Target, the uncharacterized protein R166.3 from Caenorhabditis elegans: MTSANIQMAVYCFDVINAQLNREKEPPVPKEIPNVKLPLFVTWKKGHQHDLRGCIGTFSDLRLGEGLNEYAKTSAFHDSRFKPISREEVPSLQCGVSLLINFEPIHNFRDWTIGRHGVRMNFDDGHRNRSAVFLPEVAQEQGWNHVETIDHLIRKSGYGGHINDALRSALRIVRFQSSKLVLDYKDYVNYKQSHGLPLPR

Starting minibinder, 78 residues: MSEYIDRLTEEHLKNLTDERIDKILKELKKEFGDDLNLESIKKHLQELVKTGNPYEFLDFMKGNSKVFKFIMKKIISQ

Predicted starting complex, target first:
Amino acid sequence: MTSANIQMAVYCFDVINAQLNREKEPPVPKEIPNVKLPLFVTWKKGHQHDLRGCIGTFSDLRLGEGLNEYAKTSAFHDSRFKPISREEVPSLQCGVSLLINFEPIHNFRDWTIGRHGVRMNFDDGHRNRSAVFLPEVAQEQGWNHVETIDHLIRKSGYGGHINDALRSALRIVRFQSSKLVLDYKDYVNYKQSHGLPLPR
Amino acid sequence: MSEYIDRLTEEHLKNLTDERIDKILKELKKEFGDDLNLESIKKHLQELVKTGNPYEFLDFMKGNSKVFKFIMKKIISQ
Repeated sequence: MTSANIQMAVYCFDVINAQLNREKEPPVPKEIPNVKLPLFVTWKKGHQHDLRGCIGTFSDLRLGEGLNEYAKTSAFHDSRFKPISREEVPSLQCGVSLLINFEPIHNFRDWTIGRHGVRMNFDDGHRNRSAVFLPEVAQEQGWNHVETIDHLIRKSGYGGHINDALRSALRIVRFQSSKLVLDYKDYVNYKQSHGLPLPR
Repeated sequence: MSEYIDRLTEEHLKNLTDERIDKILKELKKEFGDDLNLESIKKHLQELVKTGNPYEFLDFMKGNSKVFKFIMKKIISQ
């Protein structure tokens, strides 16, 4: 069972620092397991931890390659935000989210709001429809289980009548996020305590 | 349920003109500062008006619930 760990977030900081300082990309630490998982990298800024970038993928990627790619994509290519500047890095917090524990469910209510994301598929007679919500969505929107499932059906583009027969026919997978958060101060402390080079 | 996606109507989207979008963007900058890419947010609001699909806008704003709620409240409060 793979969990987000501190070395993953440290690596993400090292990756964006190397990019900003035009330095050689850091090697992937050995503590990052060589497995494939979906992942997201999140940058937050300031003492209120305002969102500054968050990009990832629902596709399986090797963790080292994925963390490298999405640390940079989230920092520099999130179209909601201007690219992160070098001067901002000391105010950042890194979040690493691994998507794990994908479990098919039979009862469309068999998932926990705030803990599980949900992915669904169904054939509407014309096409296969699919959609997904990350774990935080239902809680942030204030939706119950039925409301979340109905919104998921609508998100897939289905415009027809929704009833319990349809809800029960969905192929639903619940999943979880393993998240580790590291602020810049703790990133620097980690580097110092391990005798590693500090960022310029 | 009183969350913003459930309350969004075709009339709200018809009233979301380029002028209203620009006003919302000015309020966003005042409330949330200079880090937002206002041009990109504008394009996504224009796409919301064109398609009527709030889930693409929700996905675009994912993880930024404060900004999302601010925008949706402005759209709905008209």

The site centres on the target's S79–K82 loop, which pairs backbone to backbone with binder D35 and N37. Nearby, target K45, D50 and R52 offer salt bridges, while target F133, H151, R154 and K155 form a second patch around binder Y55. All structures and binding outcomes here are computed from models of the complex, not measured. Each design is made from and compared with the parent, the best design so far.

The first substitution, M61->Y, replaces a binder helix residue whose backbone hydrogen-bonds to target R80. Predicted binding is much stronger, and this becomes the parent. Y61 only grazes R80, so the contacts do not explain the gain.

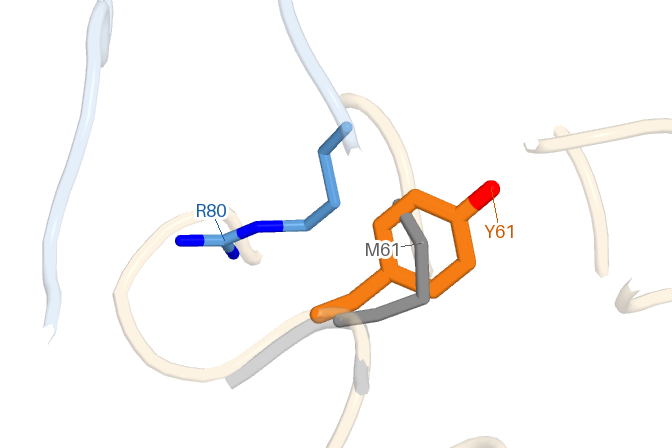
M61->Y beside target R80, with the old side chain gray, the new one orange and the target blue. Each close-up shows one of several predicted models, with close polar atoms joined by dashes; a bond that most other predictions lack is treated as absent in the text.

N37->D alters a loop residue that hydrogen-bonds to the backbone of target S79 and rests against R80 and F81. The design ranks far lower. Backbone pairing with R80 survives, but the S79 bond disappears, probably because aspartate cannot donate to a carbonyl.

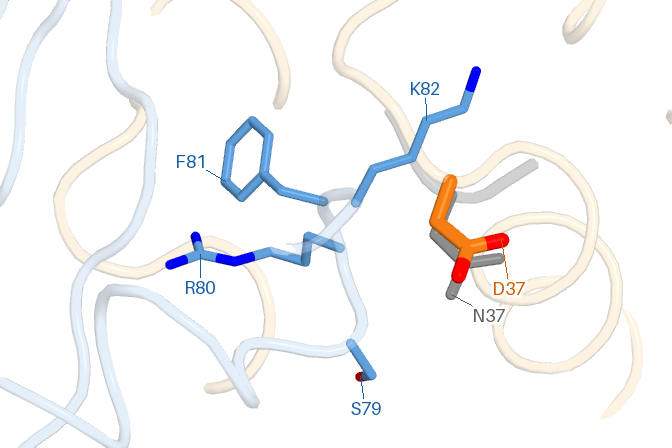
N37->D against target S79–K82.

Next, N37->D is paired with S40->G, at a helix position that also bonds to target S79. Predicted affinity falls, though less than with N37->D alone. G40 hardly reaches S79, but binder H44 now bonds to it, perhaps compensating in part.

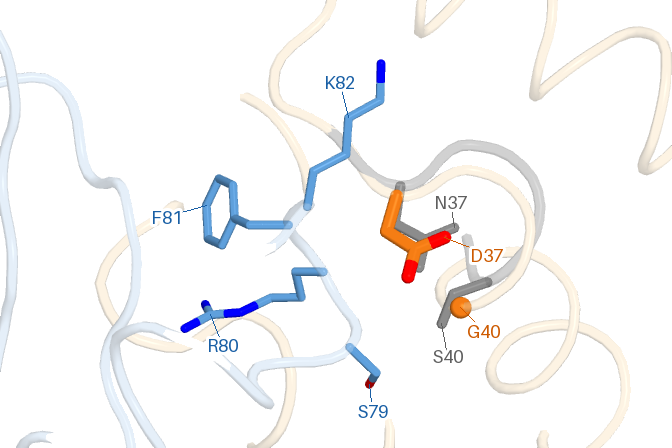
N37->D and S40->G beside target S79–K82.

D35->Y and K62->M replace two charged loop residues: D35 forms salt bridges with target K45 and R52, and K62 touches target F40, C54 and R80. Predicted binding is much weaker. Y35 lies against R52 and F81, and M62 against F40 and L134. The lost salt bridges are a likely cause, though neither substitution is isolated.

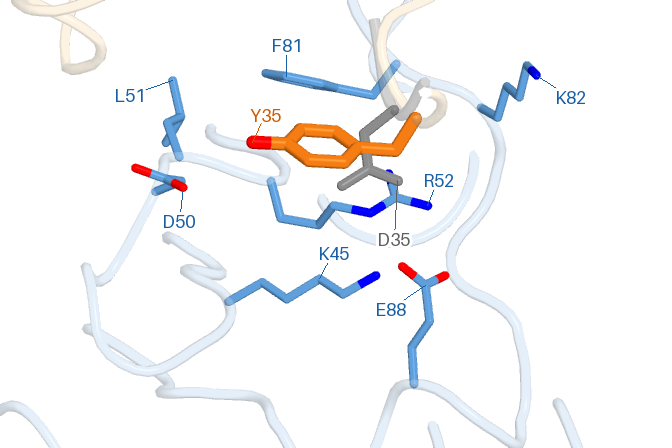
D35->Y among target K45, R52, F81 and K82.

L36->F and N37->D change neighbours that both contact target F81. The pair is predicted to be beneficial and is carried forward. Both still touch F81, and binder D34 gains a salt bridge to target K82. Since N37->D alone ranks far lower, F36 makes the difference here, plausibly through aromatic packing.

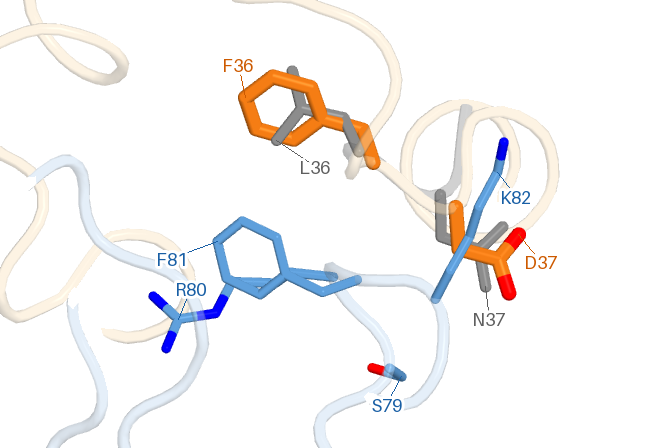
L36->F and N37->D along target S79–K82.

S2->N changes a residue that skims target Q141, G142 and W143. It is predicted to be neutral, and the parent stays. N2 makes no lasting contact, suggesting that this side chain matters little.

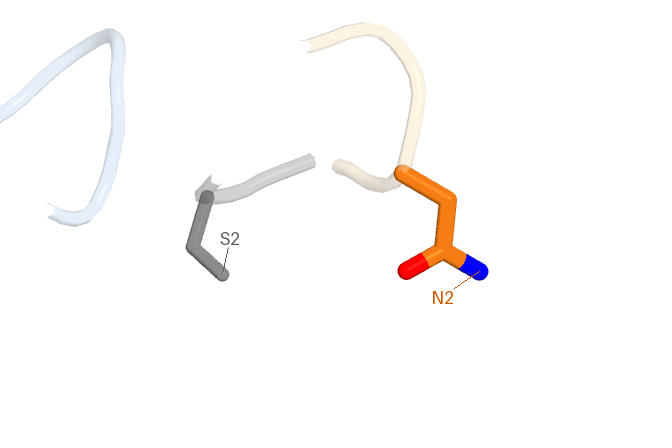
S2->N, with the old binder laid onto the new pose and no target residue close enough to draw.

D6->M replaces a hydrogen-bond partner of target W143 and H151, while D37->W enlarges a residue lying on target F81. The design ranks lower. W37 adds contact with target K82, but M6 merely leans on H151, and the missing polar bonds may outweigh the added packing.

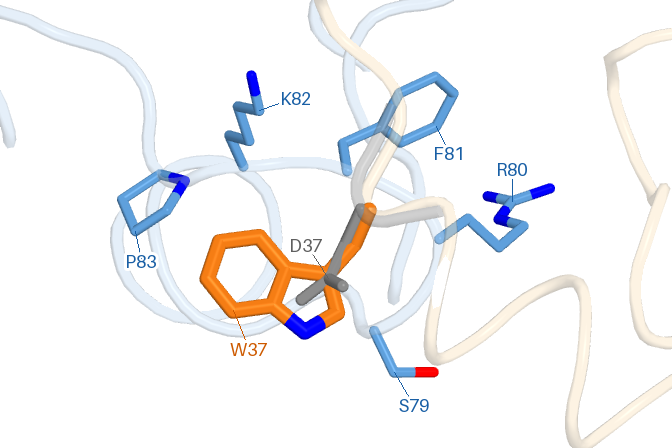
D37->W beside target S79–P83.

D35->E lengthens the acid bridging target K45 and R52, and I41->W enlarges a helix residue that scarcely meets target R80. Predicted affinity falls sharply. W41 bonds to the R80 backbone, but E35 loses the R52 salt bridge and binder K62 loses its bonds to target C54 and R80. Either the longer acid or the bulky ring could be responsible.

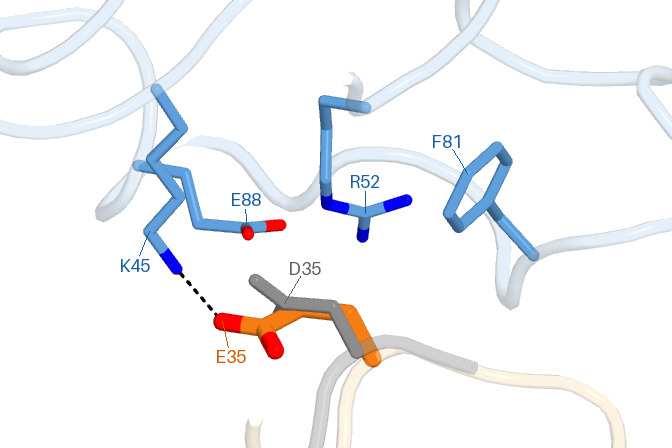
D35->E among target K45, R52, F81 and E88.

In I5->L with F60->Y, the isoleucine sits against target Q141 and W143, and the phenylalanine against target R80. The combination is predicted to be strongly deleterious. Y60 adds hydrogen bonds to the target loop, yet L5 leaves Q141 and binder D6 loses its bonds to target W143 and H151. A shifted binder N-terminus may be the cost.

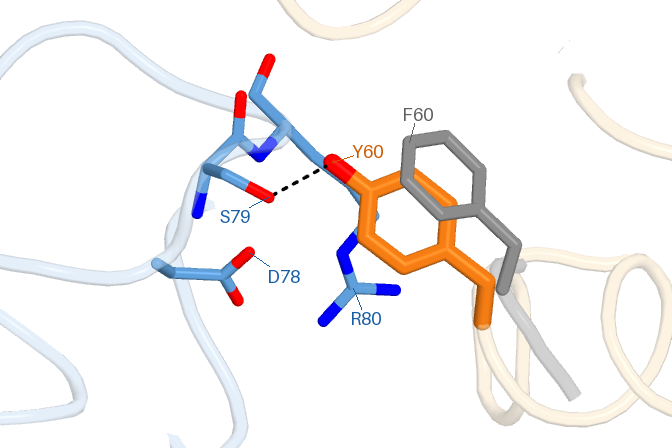
F60->Y near target D78, S79 and R80.

F60->Y now comes with K62->F, replacing a lysine that bonds to the backbone of target C54 and lies near the positive R80. Predicted binding is slightly stronger, and both substitutions are kept. Y60 retains the R80 contacts, while F62 settles against target C54 and L134. Trading charge repulsion for hydrophobic contact may explain the small gain.

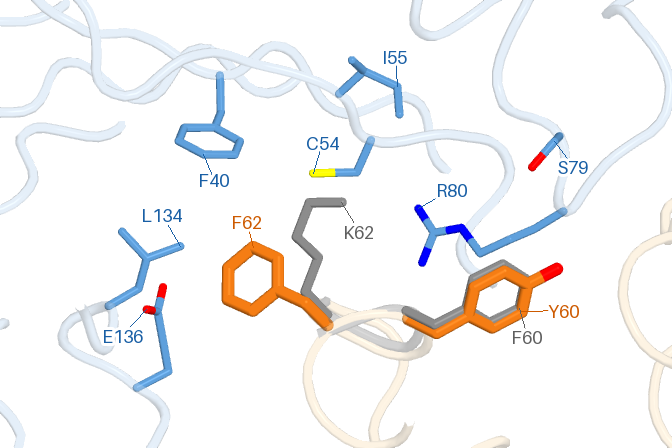
K62->F and F60->Y with target F40, C54, R80 and L134.

D37->N restores the original residue beside target F81, and N64->F changes a loop residue touching target L51. This design ranks far lower. N37 regains its bond to target S79 and F64 reaches R80 and F81, so local contacts do not explain the drop. Elsewhere, binder I5 and D6 lose contacts, which may contribute.

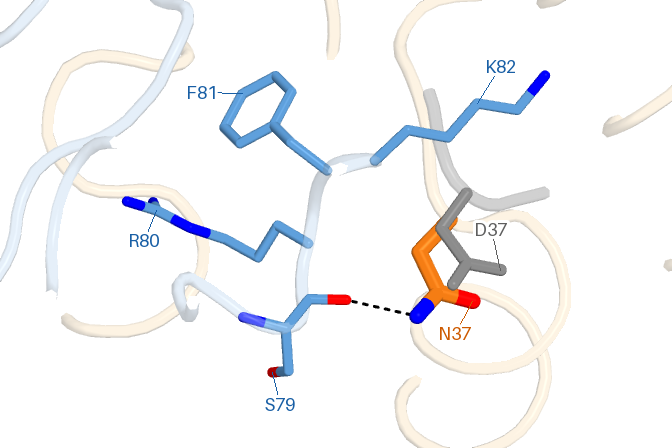
D37->N against target S79–K82.

S40->D alters the serine bonded to target S79, and Y55->V shrinks the helix residue that lies across target F133, H151, R154 and K155. Predicted binding is far weaker. D40 still bonds to S79, but V55 loses R154 and the tyrosine's hydrogen bond to H151. Valine is probably too short for this patch, though D40 may share the blame.

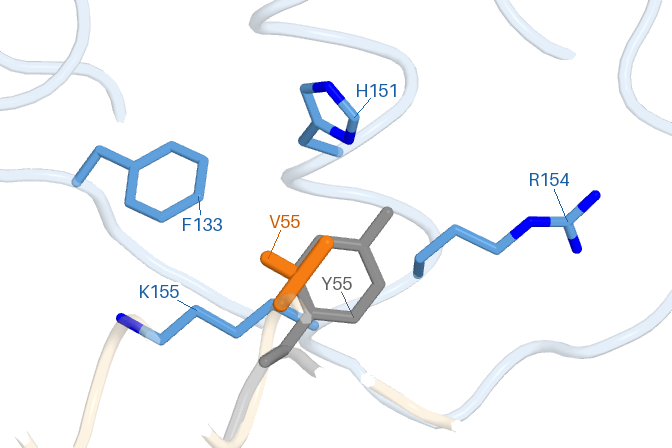
Y55->V among target F133, H151, R154 and K155.

D35->Y and D37->N remove the acids facing target K45 and R52 and target F81, respectively. Predicted affinity falls. Y35 rests on R52 and F81 without salt bridges, and the bond N37 recovers to target S79 apparently cannot compensate.

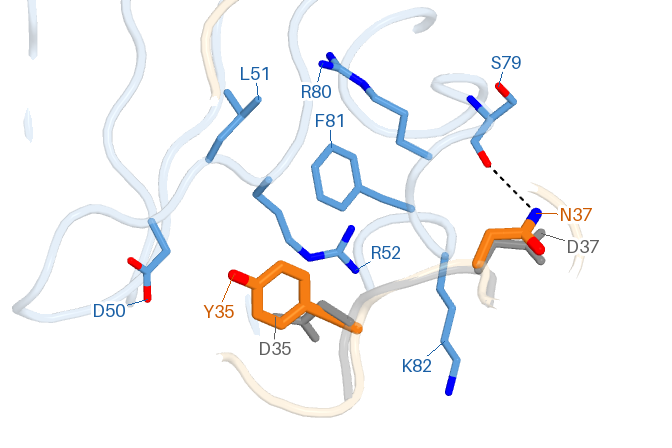
D35->Y and D37->N near target R52 and S79–K82.

Y4->D changes a residue at the fringe of target Q141, and Y60->Q removes a ring lying against target R80. The result ranks much lower. D4 has no stable contact, and Q60 keeps only the backbone bond to R80. Lost ring packing on the arginine is a plausible cause, although binder D34 also loses its salt bridge.

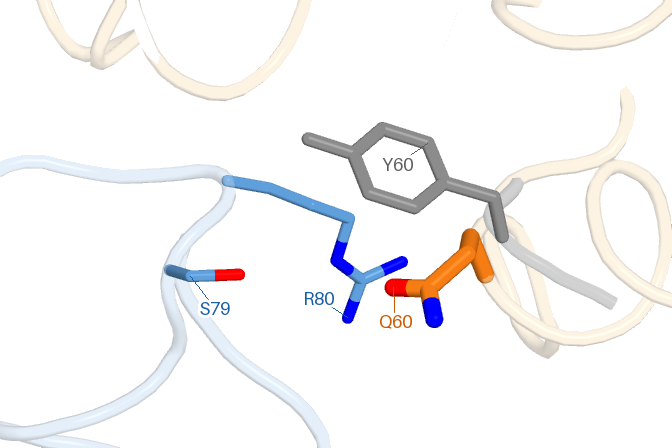
Y60->Q beside target S79 and R80.

Y55->Q and Y60->E replace the rings on the target's H151 patch and on R80. The pair is predicted to be highly deleterious. The binder cannot be placed reliably, so no new contacts can be read; removing both rings may leave too little to anchor it.

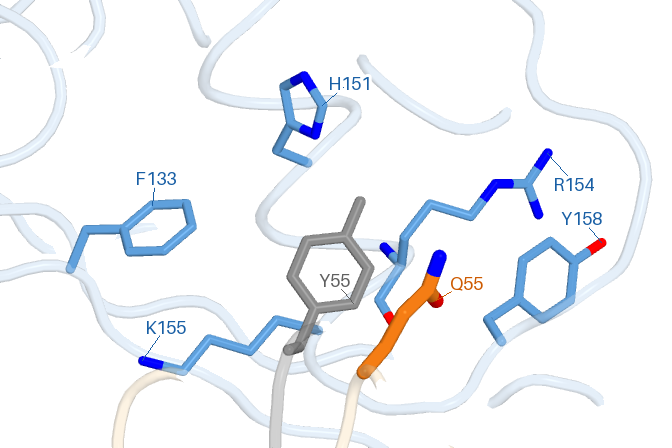
Y55->Q with target F133, H151, R154, K155 and Y158.

Y55->D puts an acid in that same H151 patch, while S65->T changes a helix residue just brushing target E140. Predicted affinity falls steeply. T65 bonds to E140 and D55 to H151, but position 55 loses target F133 and R154. A hydrogen bond and a complementary charge seem a poor exchange for the ring's broad surface.

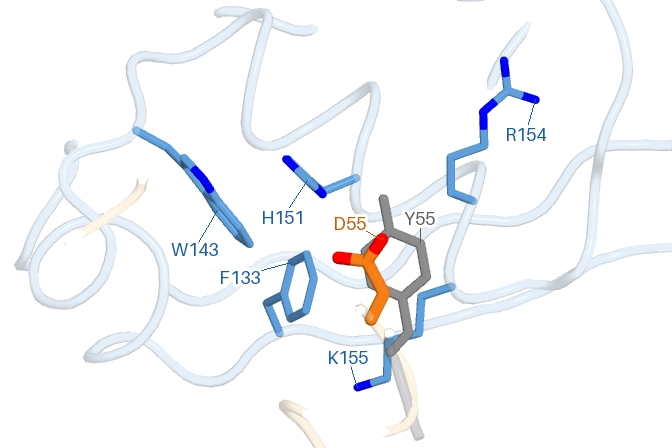
Y55->D among target F133, W143, H151, R154 and K155.

D6->E extends the acid bonded to target W143 and H151, alongside D37->N next to target F81. Predicted binding is weaker. N37 again bonds to target S79, but E6 keeps only W143, and binder F62 leaves target C54. The longer acid may fit less well, though its effect is not isolated.

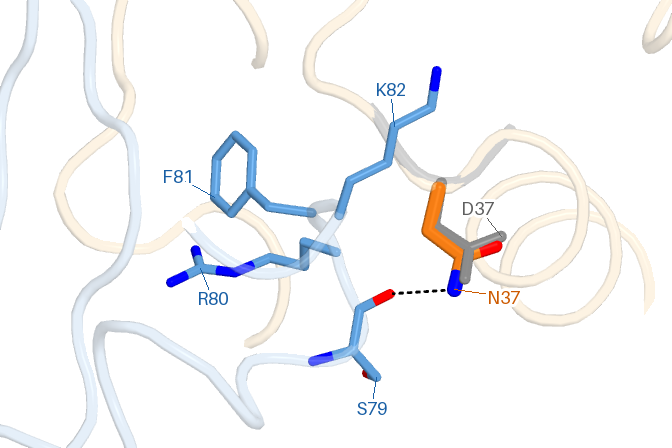
D37->N alongside target S79, R80, F81 and K82.

Y61->E replaces a tyrosine in marginal contact with target R80, and F62->I replaces the ring on target C54 and L134. The design ranks about level with the parent, which is retained. E61 forms a salt bridge with R80 and I62 meets target F40 and L134, while binder D34 loses its bridge to target K82. Gains and losses may cancel.

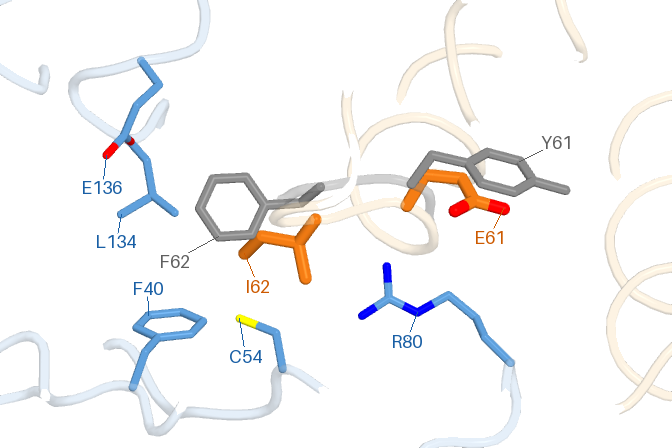
F62->I and Y61->E with target F40, C54, R80, L134 and E136.

The best design overall: MSEYIDRLTEEHLKNLTDERIDKILKELKKEFGDDFDLESIKKHLQELVKTGNPYEFLDYYFGNSKVFKFIMKKIISQ

It carries M61->Y, L36->F, N37->D, F60->Y and K62->F. Its predicted binding is much stronger than that of the starting design, and its interface is modelled with confidence.

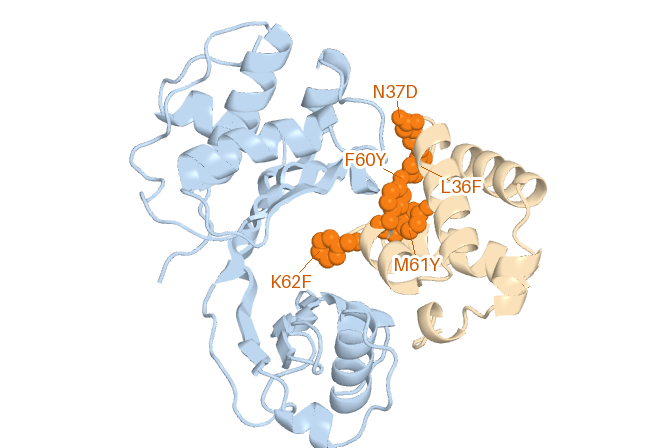
The final complex, with the target pale blue, the binder pale orange and side chains that differ from the start as orange spheres.

The predictions favor a binder that pairs its backbone with the target's S79–K82 loop and surrounds it with aromatics: phenylalanine at binder position 36 against target F81, and phenylalanine or tyrosine at 60 against target R80. Aspartate at 37 is favored only in the company of F36. Position 62 accepts a hydrophobic side chain near target L134, and 61 prefers tyrosine to methionine, although glutamate is tolerated alongside I62.

They also favor keeping binder Y55 across target F133, H151, R154 and K155, along with short acids at 35, for target K45 and R52, and at 6, for target W143 and H151. Although the evidence comes from paired substitutions, the changes to avoid are removing the rings at 55 or 60 and lengthening or neutralizing those two acids. New contacts elsewhere do not restore predicted binding in any such design.